Scientist: The target is riboflavin kinase from Devosia riboflavina: MGIRLSGCVIHGDKRGRKLGFPTANLSIAPGVELPPDGVYSCIVWLPGQTTHHGATASVGNNPTFDDVKERRVEIYIHDFDGTLYGHELNICLLTRLRDMRRFSGLDDLTGQTERDVAQSRAMLAHHALTGLLP

The starting antibody Fv, numbered sequentially along each chain, is: VH: QVQLVESGGGVVQPGRSLRLSCTASGFTFSDYGMHWVRQAPAKGLEWVAIISWDGDDKWYADSVKGRFTFSRDNSQDTLYLQLNSLRPEDTAVYYCAREGIYWSDYSFDSWGQGTMVTVSS VL: AIRMTQSPSSFSASTGDRVTITCRASQDISKYVAWYQQKSGKAPKFLIYYASTLQSGVPSRFSGSGSGTDFTLTINSLQSEDFATYYCQQYDKWPLTFGQGTRVEIT

Predicted starting complex, target first:
């Protein structure tokens, strides 16, 4: 169905919050094989929940500022505006929406993020995802 | 139009301190993470430190950790690097450099002209 | 830390030559490689990012390729302003590291 990952939410640079897309940054254990870099539609299970939320994830080279992990998955959980810092999330990466790209400024990044989220919501609405467990 | 101008370099004895500054213009400074990169005379480039767009997160190369402190003042579009306990191997031209707008893009599209730090007795 | 090894360390070339510089990473770094040009006494100039994407304003005679551990910078028909030192840089893993440089000299 997709690629299952888990990781601890770590402190990011908070740029997503400033842009209206607060994100959870996951620290992925060394040696875990990640899919090709890019932006994905995905689903996420919040701590203690067996139901899932839709999300949009970025897989890339996001080096951490602590010494723990060198690659990270950054997740915008749709319709969620809380903080999960220090908690572990379980996710499933589904459809790769696009490759990574450079942006000419914050307006360019914001516009692309809006399109990515819209595509993720559409893909998730198209899939039969009921009853999936962590 | 993007400009980065370093200052504060000089000649100092080992064990002394300097404070480097980098003044930015031509872009929205508070949107970008910023770095220091140094180059010893007739040598290659060495990454030194990063500071996040808001100044809340900082990371240092092992060679300077505990001795150097990076900060920024977004109201003045200025970076600072406090160089403490300087050693002869810190002798270099120090460049400030701008990363890409998204934090995963740690390539440097703009560089200052550098300021020279010489540590010798 | 990821070591970036450039080859060759230096070489001589003439205007019009096709020049290829290689950079090898000690670990898989996907496509997170940038290339810089540095002339004596000047700051580095940004050329290429993400292994192969040309920065705006950089002449089309420059190109980059590679993924994983092996990367190349190619200058197709060298011009007089291209004599300089070239550096690769990885930005996949912490800390950020540069190659030792490749000096392109006039014959």
């Amino acid at each position: 169905m997709g690629i299952r990952l888990s990781g601890c939410v770590i402190h990011g640079d908070k740029r997503g919050r400033k842009l209206g897309f607060p994100t959870a940054n996951l620290s992925i254990a060394p040696g875990v094989e990640l899919p090709p870099d890019g932006v994905y539609s995905c689903i996420v299970w919040l701590p203690g929940q067996t139901t899932h939320h839709g999300a949009t994830a970025s897989v890339g080279n996001n080096p951490t500022f602590d010494d723990v992990k060198e690659r990270r998955v950054e997740i915008y959980i749709h319709d969620f505006d809380g903080t999960l810092y220090g908690h572990e999330l379980n996710i499933c990466l589904l459809t790769r929406l696009r490759d990574m790209r450079r942006f000419s400024g914050l307006d360019d990044l914001t516009g692309q993020t809006e399109r990515d989220v819209a595509q993720s919501r559409a893909m998730l609405a198209h899939h039969a995802l009921t009853g999936l467990l962590p | 139009q993007v400009q980065l101008v370093e200052s504060g370099g000089g000649v100092v004895q080992p064990g002394r301190s300097l404070r480097l500054s980098c003044t930015a213009s031509g872009f929205t400074f508070s949107d970008y993470g910023m770095h220091w990169v140094r180059q010893a005379p007739a040598k290659g480039l060495e990454w030194v430190a990063i500071i996040s767009w808001d100044g809340d997160d900082k990371w240092y190369a092992d060679s300077v950790k505990g001795r150097f402190t990076f900060s920024r003042d977004n109201s003045q579009d200025t970076l600072y690097l406090q160089l403490n306990s300087l050693r002869p191997e810190d002798t270099a031209v120090y460049y400030c450099a701008r990363e890409g707008i998204y934090w995963s893009d740690y390539s440097f599209d703009s560089w200052g002209q550098g300021t020279m730090v010489t540590v010798s007795s | 830390a990821i070591r970036m090894t450039q080859s060759p360390s230096s070489f001589s070339a003439s205007t019009g030559d096709r020049v290829t510089i290689t950079c090898r990473a000690s670990q898989d770094i996907s496509k997170y490689v940038a290339w810089y040009q540095q002339k004596s006494g000047k700051a580095p100039k940004f050329l290429i990012y993400y292994a192969s994407t040309l920065q705006s304003g950089v002449p089309s005679r420059f190109s980059g390729s590679g993924s994983g551990t092996d990367f190349t910078l190619t200058i197709n028909s060298l011009q007089s302003e291209d004599f300089a030192t070239y550096y690769c840089q990885q930005y996949d893993k912490w800390p950020l590291t540069f190659g030792q440089g490749t000096r392109v000299e006039i014959t």

Colleague: All structures and binding changes here are computed predictions, not observations.

Scientist: Round 1 makes heavy-chain W59M and D109S. The tryptophan rests against target F65, and the aspartate forms a salt bridge with target R102. Is this bad news for binding?

Colleague: Yes, predicted binding falls sharply. No reliable pose emerges, so either the lost ring or the lost charge could be responsible.

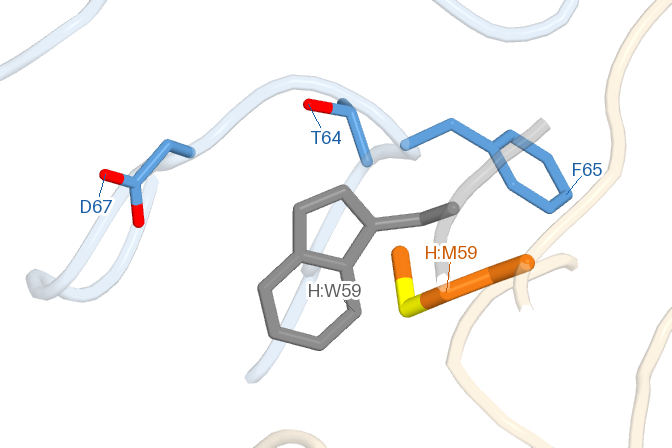
Heavy-chain W59M, old side chain gray and new orange, with target T64, F65 and D67 in blue. Here and below, any dashes link polar atoms that lie close in one sampled model; the text counts only contacts that most of the models share.

Scientist: Round 2 pairs heavy-chain I50F with light-chain K93T. The isoleucine touches target F65; the lysine sits near target R71. A stronger or weaker candidate?

Colleague: Slightly stronger in the prediction, and it becomes the parent sequence. The phenylalanine has no steady target contact, the threonine grazes target P63 and T64, and light-chain D92 gains a salt bridge to target K69. Removing repulsion between positive charges may help, though neither replacement is isolated.

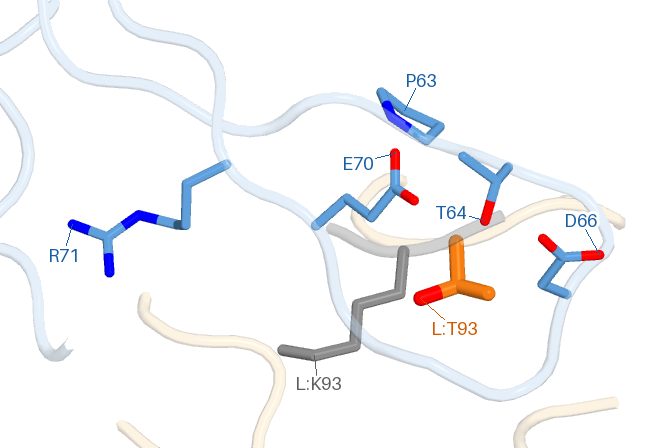
Light-chain K93T with target P63, T64 and R71.

Scientist: Round 3 combines heavy-chain F50I, E99T and S107H. The phenylalanine lacks steady contact, the glutamate brushes target R102, and the serine hydrogen-bonds to that arginine. Is binding unaffected?

Colleague: No, it is predicted to drop steeply, with no dependable pose. A bulky histidine might crowd the arginine, but the cause is unresolved.

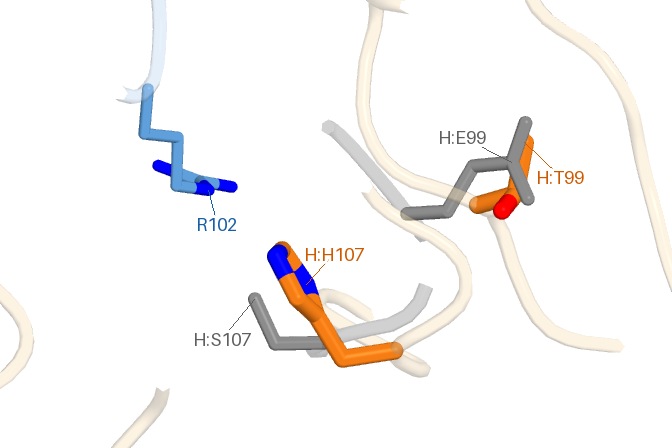
Heavy-chain S107H and E99T with target R102.

Scientist: Round 4 makes heavy-chain D105Y, replacing a CDR-H3 aspartate that pairs with target R102. Does that hurt?

Colleague: Yes, modelled binding is far weaker, and the pose is uncertain. A large, neutral tyrosine cannot supply the salt bridge, which suggests that arginine needs a negative partner here.

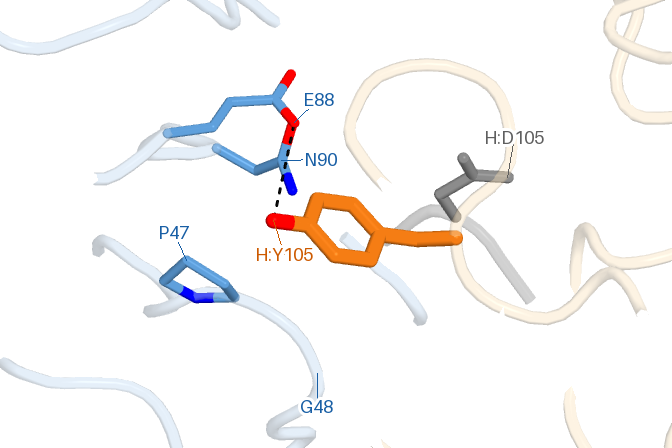
Heavy-chain D105Y, the old binder overlaid on the new pose, with target P47, G48, E88 and N90.

Scientist: Round 5 takes heavy-chain E99T alone, where the CDR-H3 glutamate only skims target R102. Stronger or weaker?

Colleague: Stronger, the prediction says, and this is now the parent sequence. Threonine also just skims the arginine. Elsewhere, heavy-chain W103 gains packing against target G60 and light-chain S30 bonds to target K69, while a salt bridge to target K18 goes. The smaller, neutral residue may let the loop settle differently.

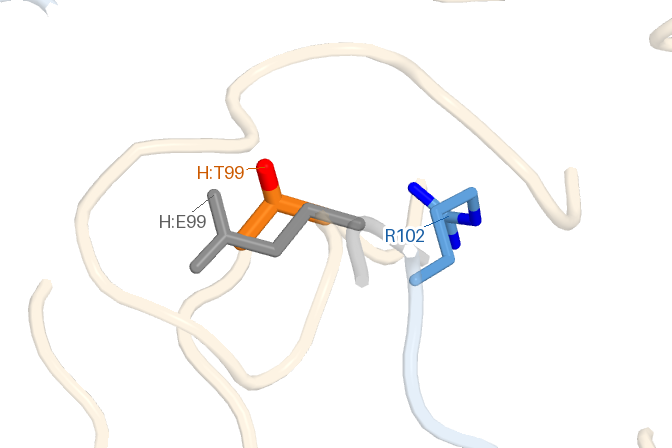
Heavy-chain E99T with target R102.

Scientist: Round 6 makes heavy-chain F50I and Y106F, plus light-chain L96I. Only the tyrosine has a steady contact, with target P63. Does binding stay the same?

Colleague: No, predicted binding drops. Heavy-chain F106 touches target P63 and T64, and neither isoleucine engages the target. Heavy-chain W47 loses target F65, and two light-chain hydrogen bonds to target D67 disappear, so the cost may be indirect.

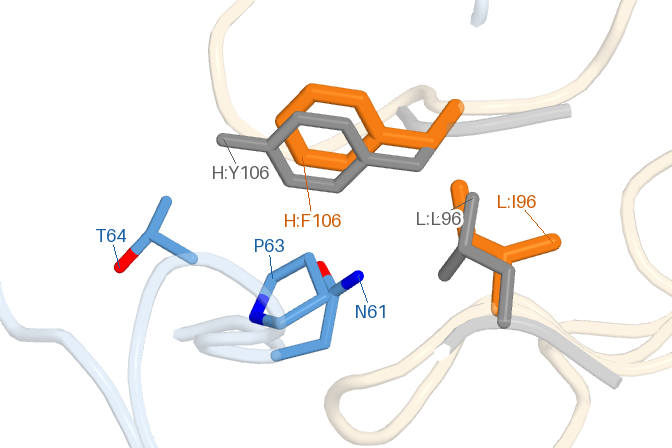
Heavy-chain Y106F and light-chain L96I with target N61, P63 and T64.

Scientist: Round 7 is heavy-chain T99S, trimming a threonine that hardly reaches target R102. Is that bad news?

Colleague: No, neither good nor bad in the prediction, so the parent sequence stays. Serine makes the same marginal contact. Either small, neutral side chain apparently suits this position.

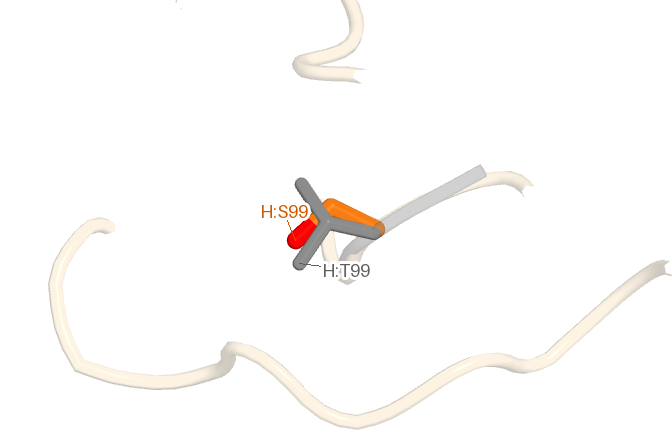
Heavy-chain T99S, with no target residue close enough to draw.

Scientist: Round 8 joins heavy-chain F50I to light-chain L96P. Neither old residue steadily touches the target. A stronger or weaker candidate?

Colleague: Much weaker, as modelled, and no trustworthy pose forms. Proline might distort the CDR-L3 backbone, but its effect cannot be separated from the isoleucine's.

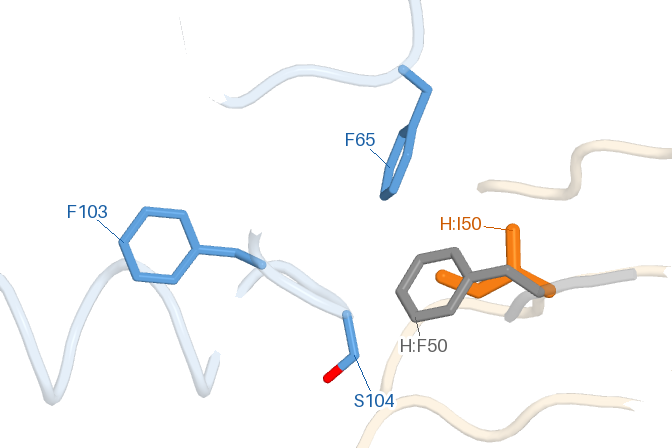
Heavy-chain F50I, the old binder overlaid on the new pose, with target F65, F103 and S104.

Scientist: Round 9 makes only light-chain L96I, at a CDR-L3 leucine without steady target contact. Is it true that binding is unaffected?

Colleague: No, predicted binding rises slightly, and the replacement joins the parent sequence. Isoleucine has no steady target partner either, so the contacts do not explain the gain.

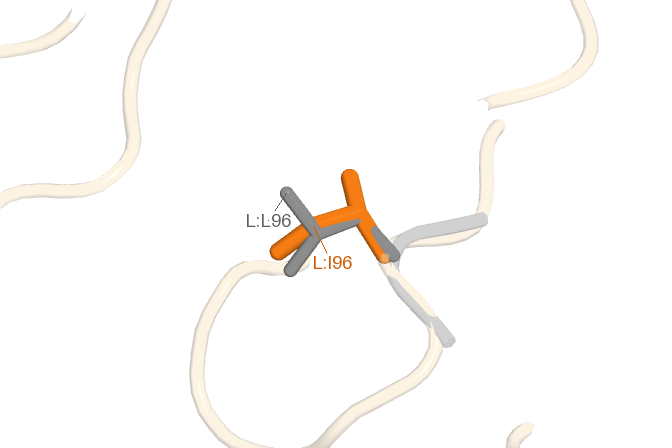
Light-chain L96I, with no target residue near enough to show.

Scientist: Round 10 makes heavy-chain G33A and F50I with light-chain I96L. None of the old residues holds a target contact. Is this harmful?

Colleague: Yes, computed binding is far weaker. Heavy-chain I50 meets target F65 while the other two stay disengaged, but heavy-chain Y102 loses target S58 and M100. Altered packing within the antibody may shift CDR-H3.

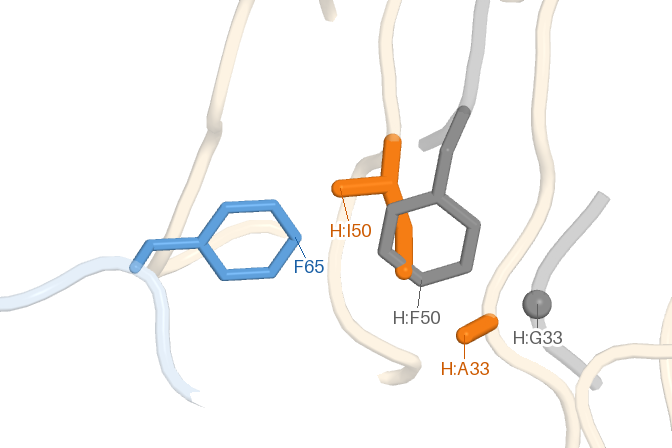
Heavy-chain F50I and G33A with target F65.

Scientist: Round 11 combines heavy-chain F50I with light-chain T93V and I96L. Only the threonine reaches the target, lightly, at P63, T64 and D67. Stronger or weaker?

Colleague: Weaker, by prediction. Valine lies against target D67, and the other two find no steady partner. Heavy-chain Y102 loses its hydrogen bond to target E74, which may outweigh the added packing.

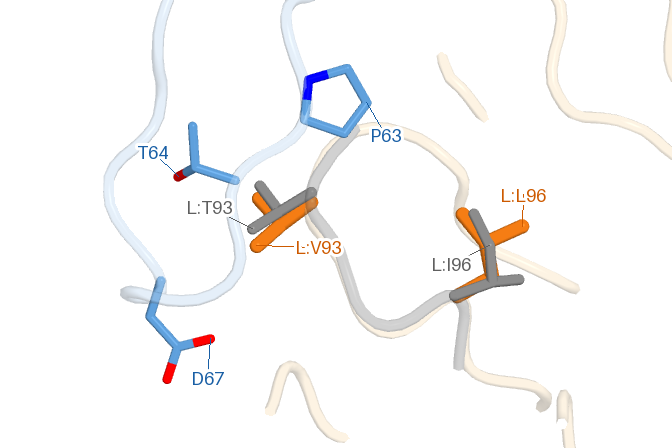
Light-chain T93V and I96L with target P63, T64 and D67.

Scientist: Round 12 makes heavy-chain F50I and T99S, plus light-chain Y50K. Only the tyrosine has a steady contact, against target M100. Is binding unchanged?

Colleague: No, a large drop is predicted. Lysine pairs with target D99 and bonds to the target M100 backbone; isoleucine touches target F65, and serine grazes target R102. However, CDR-H3 loses contacts with target N61, P63 and R72, which probably matter more.

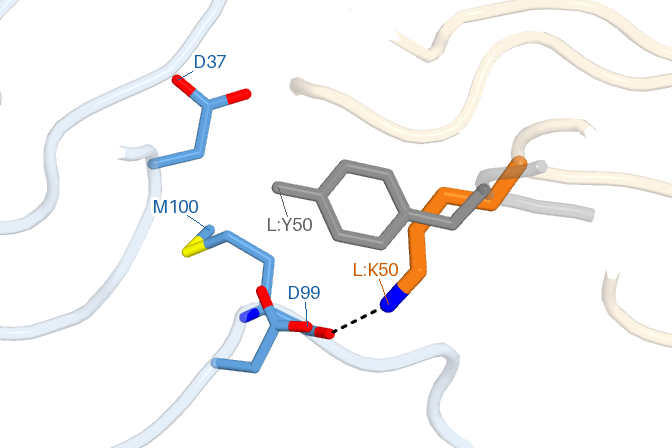
Light-chain Y50K with target D37, D99 and M100.

Scientist: Round 13 makes heavy-chain W53E with light-chain Q27H and S30Q. The tryptophan bonds to target D13 and lies against target R15; the glutamine and serine hydrogen-bond to target D67 and K69, respectively. Bad news?

Colleague: Yes, very bad for predicted binding. Glutamate pairs with target R15 but sits near the negative target D13. Histidine holds no contact, while the new glutamine reaches target K69 and R71. Repulsion and lost aromatic packing may both contribute.

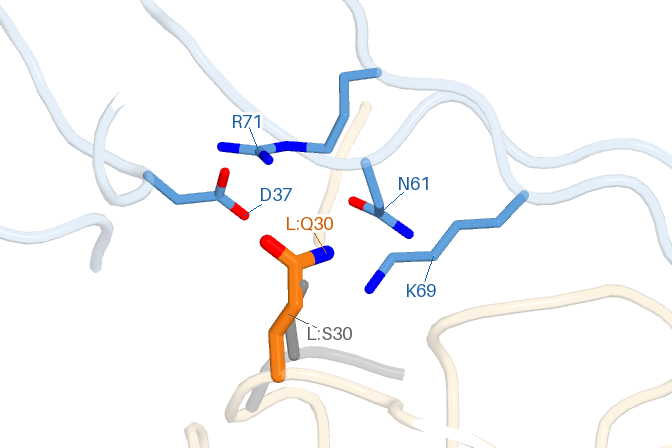
Light-chain S30Q with target K69 and R71.

Scientist: Round 14 pairs heavy-chain W103Q with light-chain Y50N. The tryptophan nestles against target S58, G60, R72 and E74, hydrogen-bonding to the last; the tyrosine touches target M100. Stronger or weaker?

Colleague: Far weaker in the prediction, with no credible pose. Two smaller amides probably cannot replace the broad packing of two aromatic side chains.

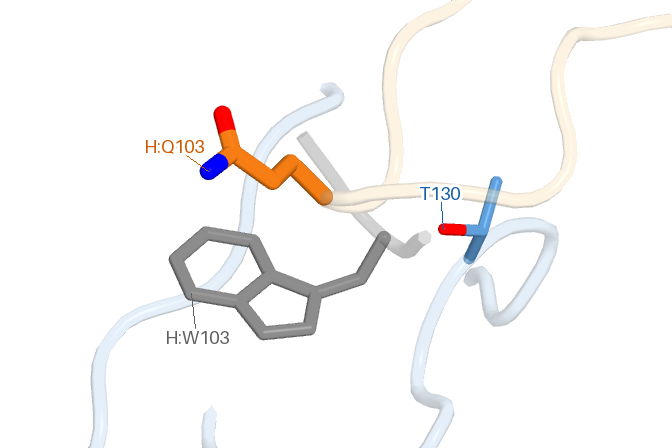
Heavy-chain W103Q, the old binder overlaid on the new pose, with target T130.

Scientist: Which design is best overall?

Colleague: The one from round 9, carrying heavy-chain I50F and E99T with light-chain K93T and L96I. It is predicted to bind far better than the start, with moderate confidence in its interface: VH: QVQLVESGGGVVQPGRSLRLSCTASGFTFSDYGMHWVRQAPAKGLEWVAFISWDGDDKWYADSVKGRFTFSRDNSQDTLYLQLNSLRPEDTAVYYCARTGIYWSDYSFDSWGQGTMVTVSS VL: AIRMTQSPSSFSASTGDRVTITCRASQDISKYVAWYQQKSGKAPKFLIYYASTLQSGVPSRFSGSGSGTDFTLTINSLQSEDFATYYCQQYDTWPITFGQGTRVEIT

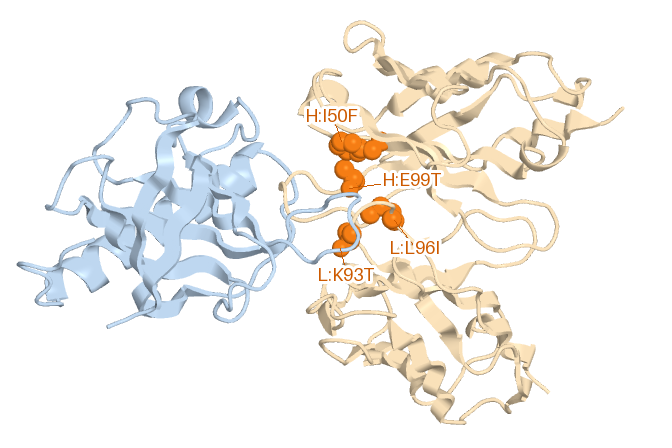
The final complex, target pale blue and binder pale orange, with replaced side chains as orange spheres.

Scientist: What does this target want from a binder?

Colleague: The predictions favor a hydrophobic, aromatic CDR-H3: heavy-chain I101 against target F103 and L106, with heavy-chain Y102 and W103 packing nearby and bonding to target E74. They favor acidic heavy-chain D105 and D109 and small, polar heavy-chain S107 around target R102, but neutral threonine or serine at heavy-chain 99.

They also favor keeping aromatics at heavy-chain 53 and 59 and light-chain 50, facing target R15, F65 and M100 respectively, although those changed only in combinations. Isoleucine has a slight edge at light-chain 96. Heavy-chain F50 seems worth keeping: every variant reverting it fares worse, though none isolates it.

The predictions argue against placing like charges beside target R71 or D13, and against gaining peripheral contacts at the expense of those made by CDR-H3.